The nanobody reviewed here covered a mostly helical face of a bacterial acyl carrier protein, where a hydrophobic patch is bordered by acidic side chains. Structures and mutation effects alike were computed, not measured by experiment.

Target: MVLEKLKKIISEQFDIDEENITMDSSFQDDLNADSLDLVELIMAIEDEFDLEVDDDEVDKIKTVGDAVEYIQKTTDLE

Starting nanobody: QVQLVQSGGGLVQAGGSLRLSCAASVRLIFFDRMGWYRQAPGKQRELVADITRDGSTNYADSGKGRFTISRDNAKNTVYLQMNRLKPEDTAVYYCHALLRFDPSKEAWGQGTQVTVSS

Co-folded model of the target and the binder:
Amino acid sequence: MVLEKLKKIISEQFDIDEENITMDSSFQDDLNADSLDLVELIMAIEDEFDLEVDDDEVDKIKTVGDAVEYIQKTTDLE
Amino acid sequence: QVQLVQSGGGLVQAGGSLRLSCAASVRLIFFDRMGWYRQAPGKQRELVADITRDGSTNYADSGKGRFTISRDNAKNTVYLQMNRLKPEDTAVYYCHALLRFDPSKEAWGQGTQVTVSS
Repeated sequence: MVLEKLKKIISEQFDIDEENITMDSSFQDDLNADSLDLVELIMAIEDEFDLEVDDDEVDKIKTVGDAVEYIQKTTDLE
Repeated sequence: QVQLVQSGGGLVQAGGSLRLSCAASVRLIFFDRMGWYRQAPGKQRELVADITRDGSTNYADSGKGRFTISRDNAKNTVYLQMNRLKPEDTAVYYCHALLRFDPSKEAWGQGTQVTVSS
């Protein structure tokens, strides 16, 4: 559920097919995110899941899997 | 897209004070460094003051002791308090920020005129 929603956000922002997005996908290395892309992605996650990512957690979100785990932990979603 | 929107400039007599504001379209945690540059006619743009994400401040000699940079994270806004203004402080002041994640990426405000009359 979280992964499915996150894939849609990433697909729309990066213009990538959802089938090419996995838990191991690195935003910077695999999806070629620059700093603006990462800011916009984190803001999109915050809006979709109604949360604020803390300063000390921002740097820990490097892969799709990191984002899924953070969202699940913070919101108790599956 | 990151936007920096400035306000607070204008005309003031020497010895007076102004506070410049710079509101960001994103939370300030997404910048490694924010600050203020200024440019007088015919001169190069120069640093006035900046503040890092962890709160450390740096001031150029020209405004040291007279200018104070601060921020309000809840309002996504950085401020430059300018006291004891001098005619040589007359310039266009630009808000500037370095994006987190890639220090080569930066954003600039639209600029605001500060004019200090003698």

Numbering runs sequentially along each chain, without an antibody scheme. Each step mutated the nanobody and was compared with the reference, the best design up to that point.

## Step 1

For F30W+K105R, we'd expect weaker binding than the reference's. In CDR1, Phe30 lay against the target's Val39, Ile42 and Met43; tryptophan kept these and reached Val58. In CDR3, Arg105 preserved the lysine's salt bridge to target Asp34 and added Leu36. Binder Val26 lost contact with Val39, however, so the larger ring may have disturbed its neighbours.

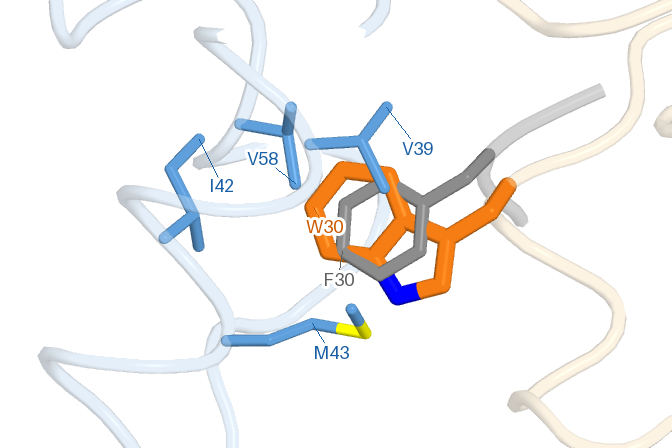
F30W beside target Val39, Ile42, Met43 and Val58, with the old side chain gray, the new one orange and target residues blue. Only one of the repeated predictions is pictured each time, with dashes for its possible hydrogen bonds; some don't hold up in repeat predictions, and the text doesn't count them.

## Step 2

According to the model, D32E+F101W left binding about unchanged. CDR1 position 32 had no lasting target contact with either acid. In CDR3, Trp101 retained the phenylalanine's contacts with target Ser35, Leu38, Val39 and Val58, adding Ile42 and a hydrogen bond to Asp59. Binder Arg100 also gained a backbone hydrogen bond to Ser35. These additions brought no clear benefit, and the reference stood.

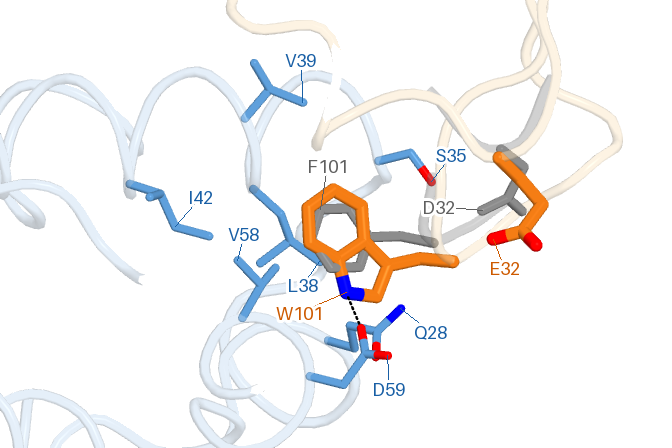
D32E+F101W with target Ser35, Leu38, Val39, Ile42, Val58 and Asp59.

## Step 3

With I29P+R100W, predicted binding fell sharply, and the variant could not be placed reliably. Ile29 in CDR1 had rested against target Asp55. Arg100 in CDR3 had formed salt bridges with Asp55 and Asp59, hydrogen-bonded to the Asp55 backbone and touched Val58. Tryptophan cannot supply that charge, and proline may have distorted CDR1.

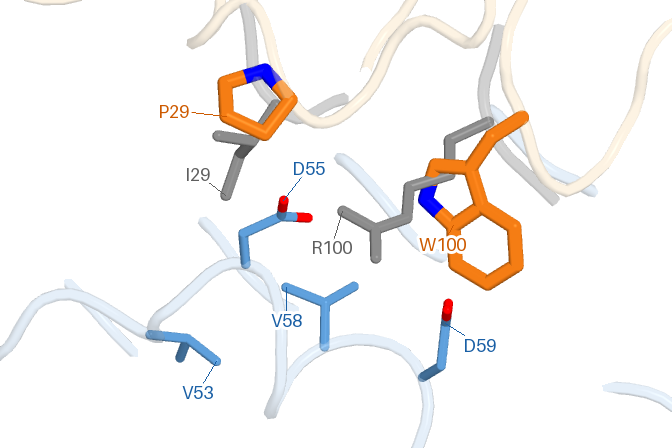
I29P+R100W overlaid on the reference pose, near target Asp55, Val58 and Asp59.

## Step 4

We'd expect F30W+F101V to bind far more weakly than the reference. No dependable pose emerged. Both phenylalanines had covered the hydrophobic patch, sharing target Val39, and enlarging one while shrinking the other may have spoiled their fit.

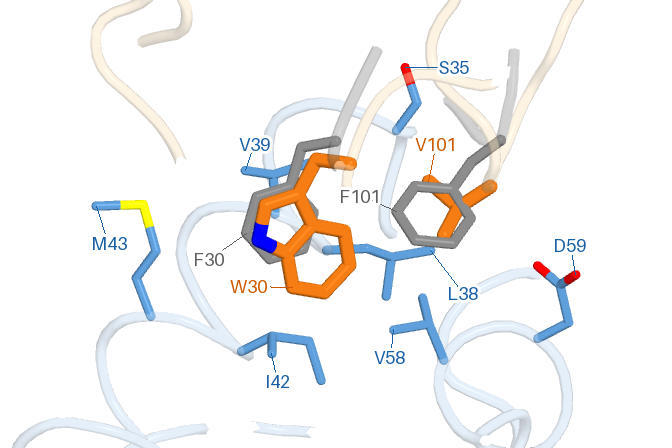
F30W+F101V near target Leu38, Val39, Ile42, Met43 and Val58.

## Step 5

The model indicated that F101G+K105I increased binding, and this became the reference. Gly101 gave up the ring's hydrophobic contacts and only grazed target Ser35. Ile105 lost the Asp34 salt bridge without finding another partner, and binder Val26 left Val39. These losses do not explain the gain, though glycine may have let CDR3 settle more comfortably.

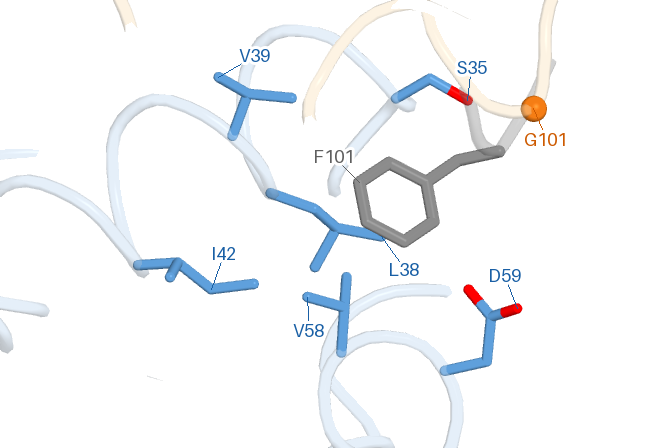
F101G with target Ser35, Leu38, Val39 and Val58.

## Step 6

Predicted binding dropped steeply with V26I+D102K. In CDR1, Ile26 met target Met43 just as valine had. In CDR3, Asp102 had brushed Ser35, and lysine only skimmed Ser35 and Gln28, forming no salt bridge. Binder Ile29 lost its contact with Asp55, but such modest changes hardly account for the size of the drop.

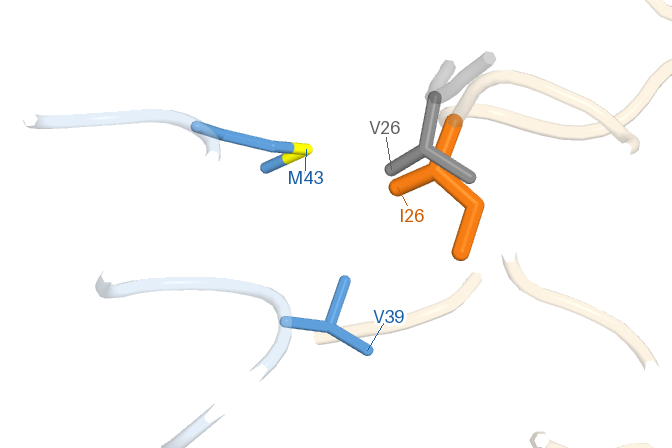
V26I beside target Val39 and Met43.

## Step 7

For F30V+R53K, we'd expect much weaker binding than the reference's, and the pose was uncertain. Phe30 had covered target Val39 and Ile42, while Arg53 in CDR2 had formed a salt bridge with Asp55. Valine offers less hydrophobic surface, and lysine, although positive, lacks arginine's reach and broad hydrogen-bonding group. Either could have mattered.

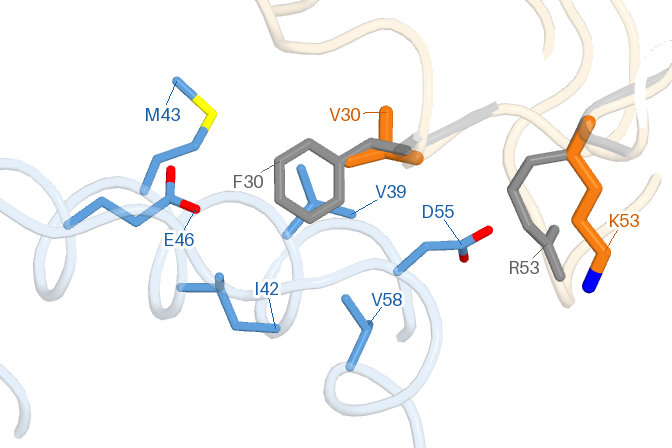
F30V+R53K superposed on the reference pose, near target Val39, Ile42 and Asp55.

## Step 8

According to the model, I29V+R53W greatly decreased binding, leaving no trustworthy placement. Both original residues had contacted target Asp55. Shortening one and replacing the other's charge with a bulky ring probably weakened the hold on this acidic edge.

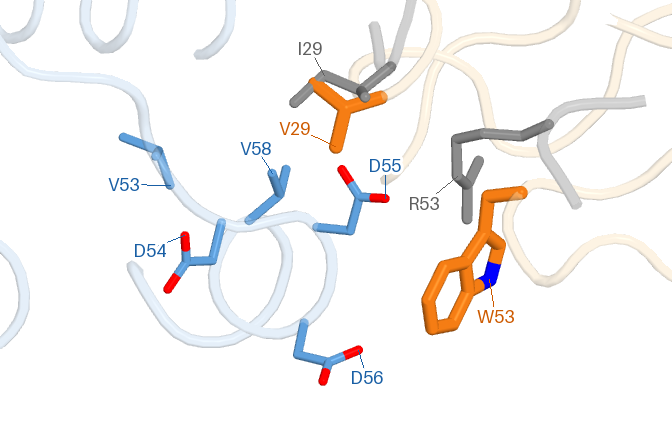
I29V+R53W near target Asp54, Asp55 and Asp56.

## Step 9

With V26L+L99W, computed binding went far down, and the nanobody found no convincing position. Val26 had touched target Met43, and Leu99 in CDR3 had lain along Ser35, Leu36 and Val39. Both replacements remained hydrophobic, which suggests a mismatch of shape.

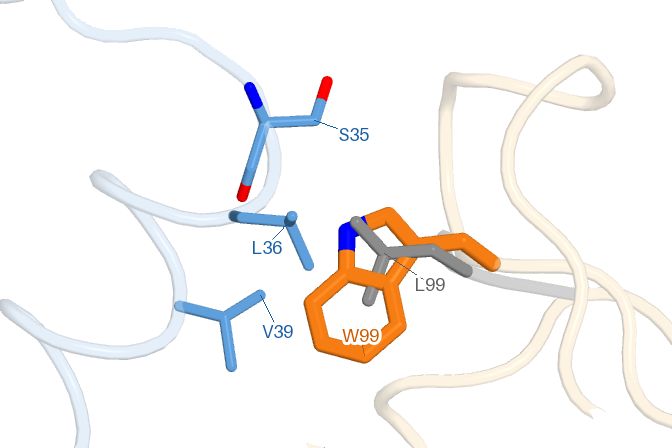
L99W beside target Ser35, Leu36 and Val39.

## Step 10

F30V+L99V would be expected to bind much less well than the reference. Its placement was unreliable. Phe30 and Leu99 had both contacted target Val39, and the shorter valines may have left that helix poorly covered.

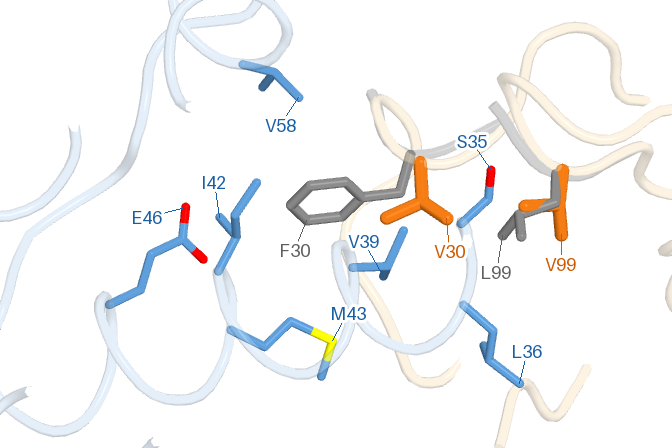
F30V+L99V laid over the reference pose, near target Ser35, Leu36, Val39 and Ile42.

## Step 11

In the model, F30Q+R53I strongly reduced binding and gave no credible pose. Polar glutamine replaced the ring facing target Val39 and Ile42, while nonpolar isoleucine replaced the charge facing Asp55. Each plausibly mismatched its surroundings.

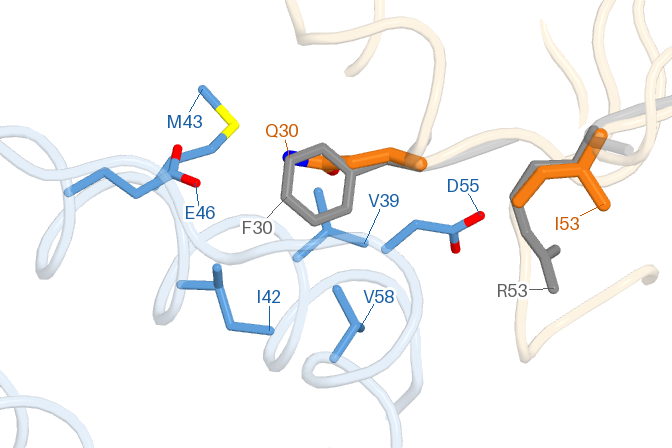
F30Q+R53I overlaid on the reference pose, near target Val39, Ile42 and Asp55.

## Step 12

Predicted binding went up with T52S+G101N, which became the reference. CDR2 position 52 made no persistent target contact before or after. Where glycine had only grazed target Ser35, Asn101 hydrogen-bonded to Asp59, and binder Asp102 settled against Ser35. An amide donor suits a carboxylate, making asparagine the likelier contributor, although it was not tested alone.

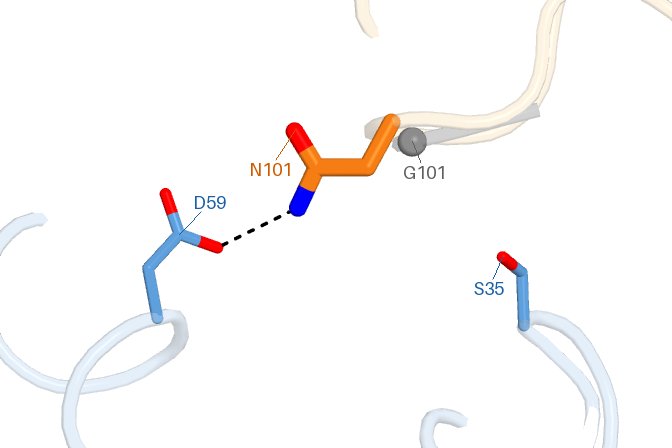
G101N with target Ser35 and Asp59.

## Step 13

For F30S+N101W, we'd expect far weaker binding than the reference's. The complex could not be modelled with confidence. Serine removed the ring that now spanned target Val39, Ile42 and Val58, and tryptophan replaced the asparagine bonded to Asp59. Trp101 had been tolerated in step 2, so suspicion falls more on Ser30, though the background had changed.

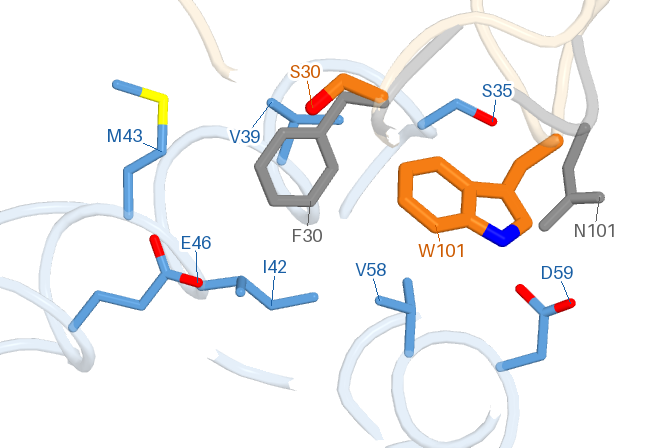
F30S+N101W superposed on the reference pose, near target Val39, Ile42, Val58 and Asp59.

## Step 14

According to the model, R100M+D102Y markedly decreased binding. Met100 touched target Val58 and Asp59 and made a backbone hydrogen bond to Ser35, but lost arginine's salt bridges and its bond to the Asp55 backbone. Tyr102 exchanged the Ser35 contact for a backbone hydrogen bond to Gln28. Binder Asn101 shifted from Asp59 to Ser35 and Leu38, while Arg53 gained a salt bridge to Asp59. The new contacts apparently could not replace the network around Arg100.

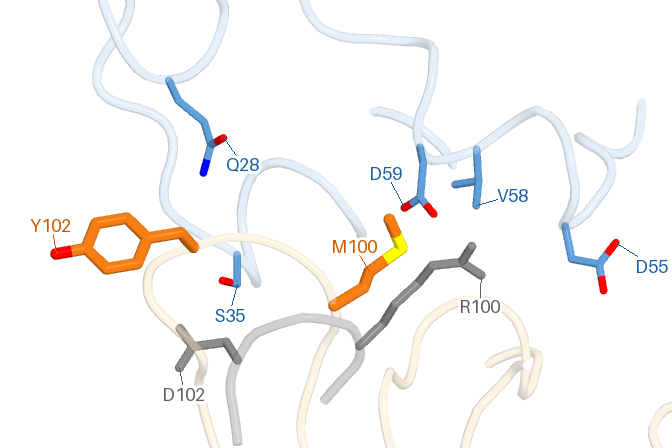
R100M+D102Y with target Gln28, Ser35, Asp55, Val58 and Asp59.

## Step 15

With F30W+N101L, computed binding fell a long way, and no reliable pose remained. Leucine cannot reproduce asparagine's hydrogen bond to target Asp59, and tryptophan may again have fitted the patch around Val39 and Ile42 less well than phenylalanine.

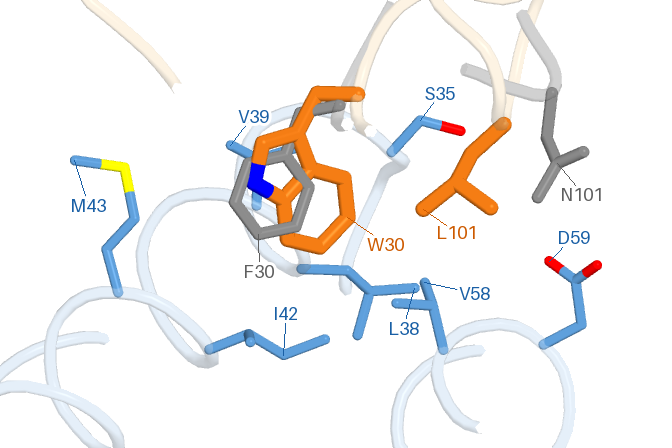
F30W+N101L near target Val39, Ile42, Val58 and Asp59.

## Step 16

We'd expect R53N+D102R to bind far more weakly than the reference, and its position was unresolved. Asn53 lacked the charge for the salt bridge to target Asp55, while Arg102 put a long, positive side chain where aspartate had rested against Ser35. Moving the arginine between loops did not appear to compensate.

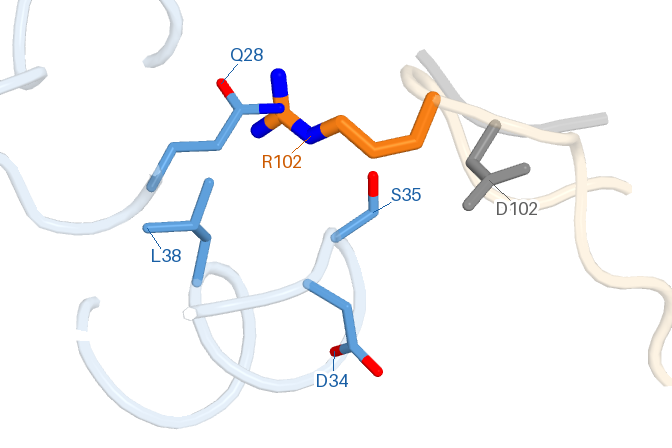
D102R laid over the reference pose, near target Gln28, Asp34 and Ser35.

## What the predictions favor

The best design came from step 12 and differed from the start by T52S+F101N+K105I. It was predicted to bind far better than the starting nanobody, with moderate confidence in the interface.

Final nanobody: QVQLVQSGGGLVQAGGSLRLSCAASVRLIFFDRMGWYRQAPGKQRELVADISRDGSTNYADSGKGRFTISRDNAKNTVYLQMNRLKPEDTAVYYCHALLRNDPSIEAWGQGTQVTVSS

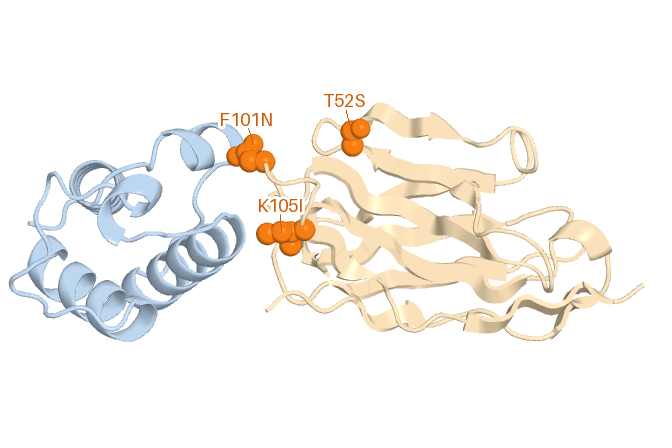
The final complex, with the target pale blue, the binder pale orange and side chains differing from the start as orange spheres.

Because mutations came in pairs, preferences at individual positions remain inferences. The predictions favor a hydrophobic core: binder Phe30 over target Val39, Ile42 and Val58, flanked by Leu99 at Ser35 and Leu36, and Val26 at Met43. Every variant that altered these binder residues fared worse, whether the replacement was larger or smaller.

Around that core, they favor arginines facing the acids: binder Arg100 at target Asp55 and Asp59, and Arg53 at Asp55, with Ile29 alongside. Binder Arg27 paired with Glu46 and Glu52, and Gln1 made a backbone hydrogen bond to Glu40, but neither was varied.

At binder position 101, the predictions favor a compact hydrogen-bond donor toward target Asp59. Neither an aromatic ring there nor the salt bridge from position 105 was needed. They argue against resizing the core, replacing Arg53 or Arg100, or exchanging Asp102 for a long or bulky residue, even on so acidic a target.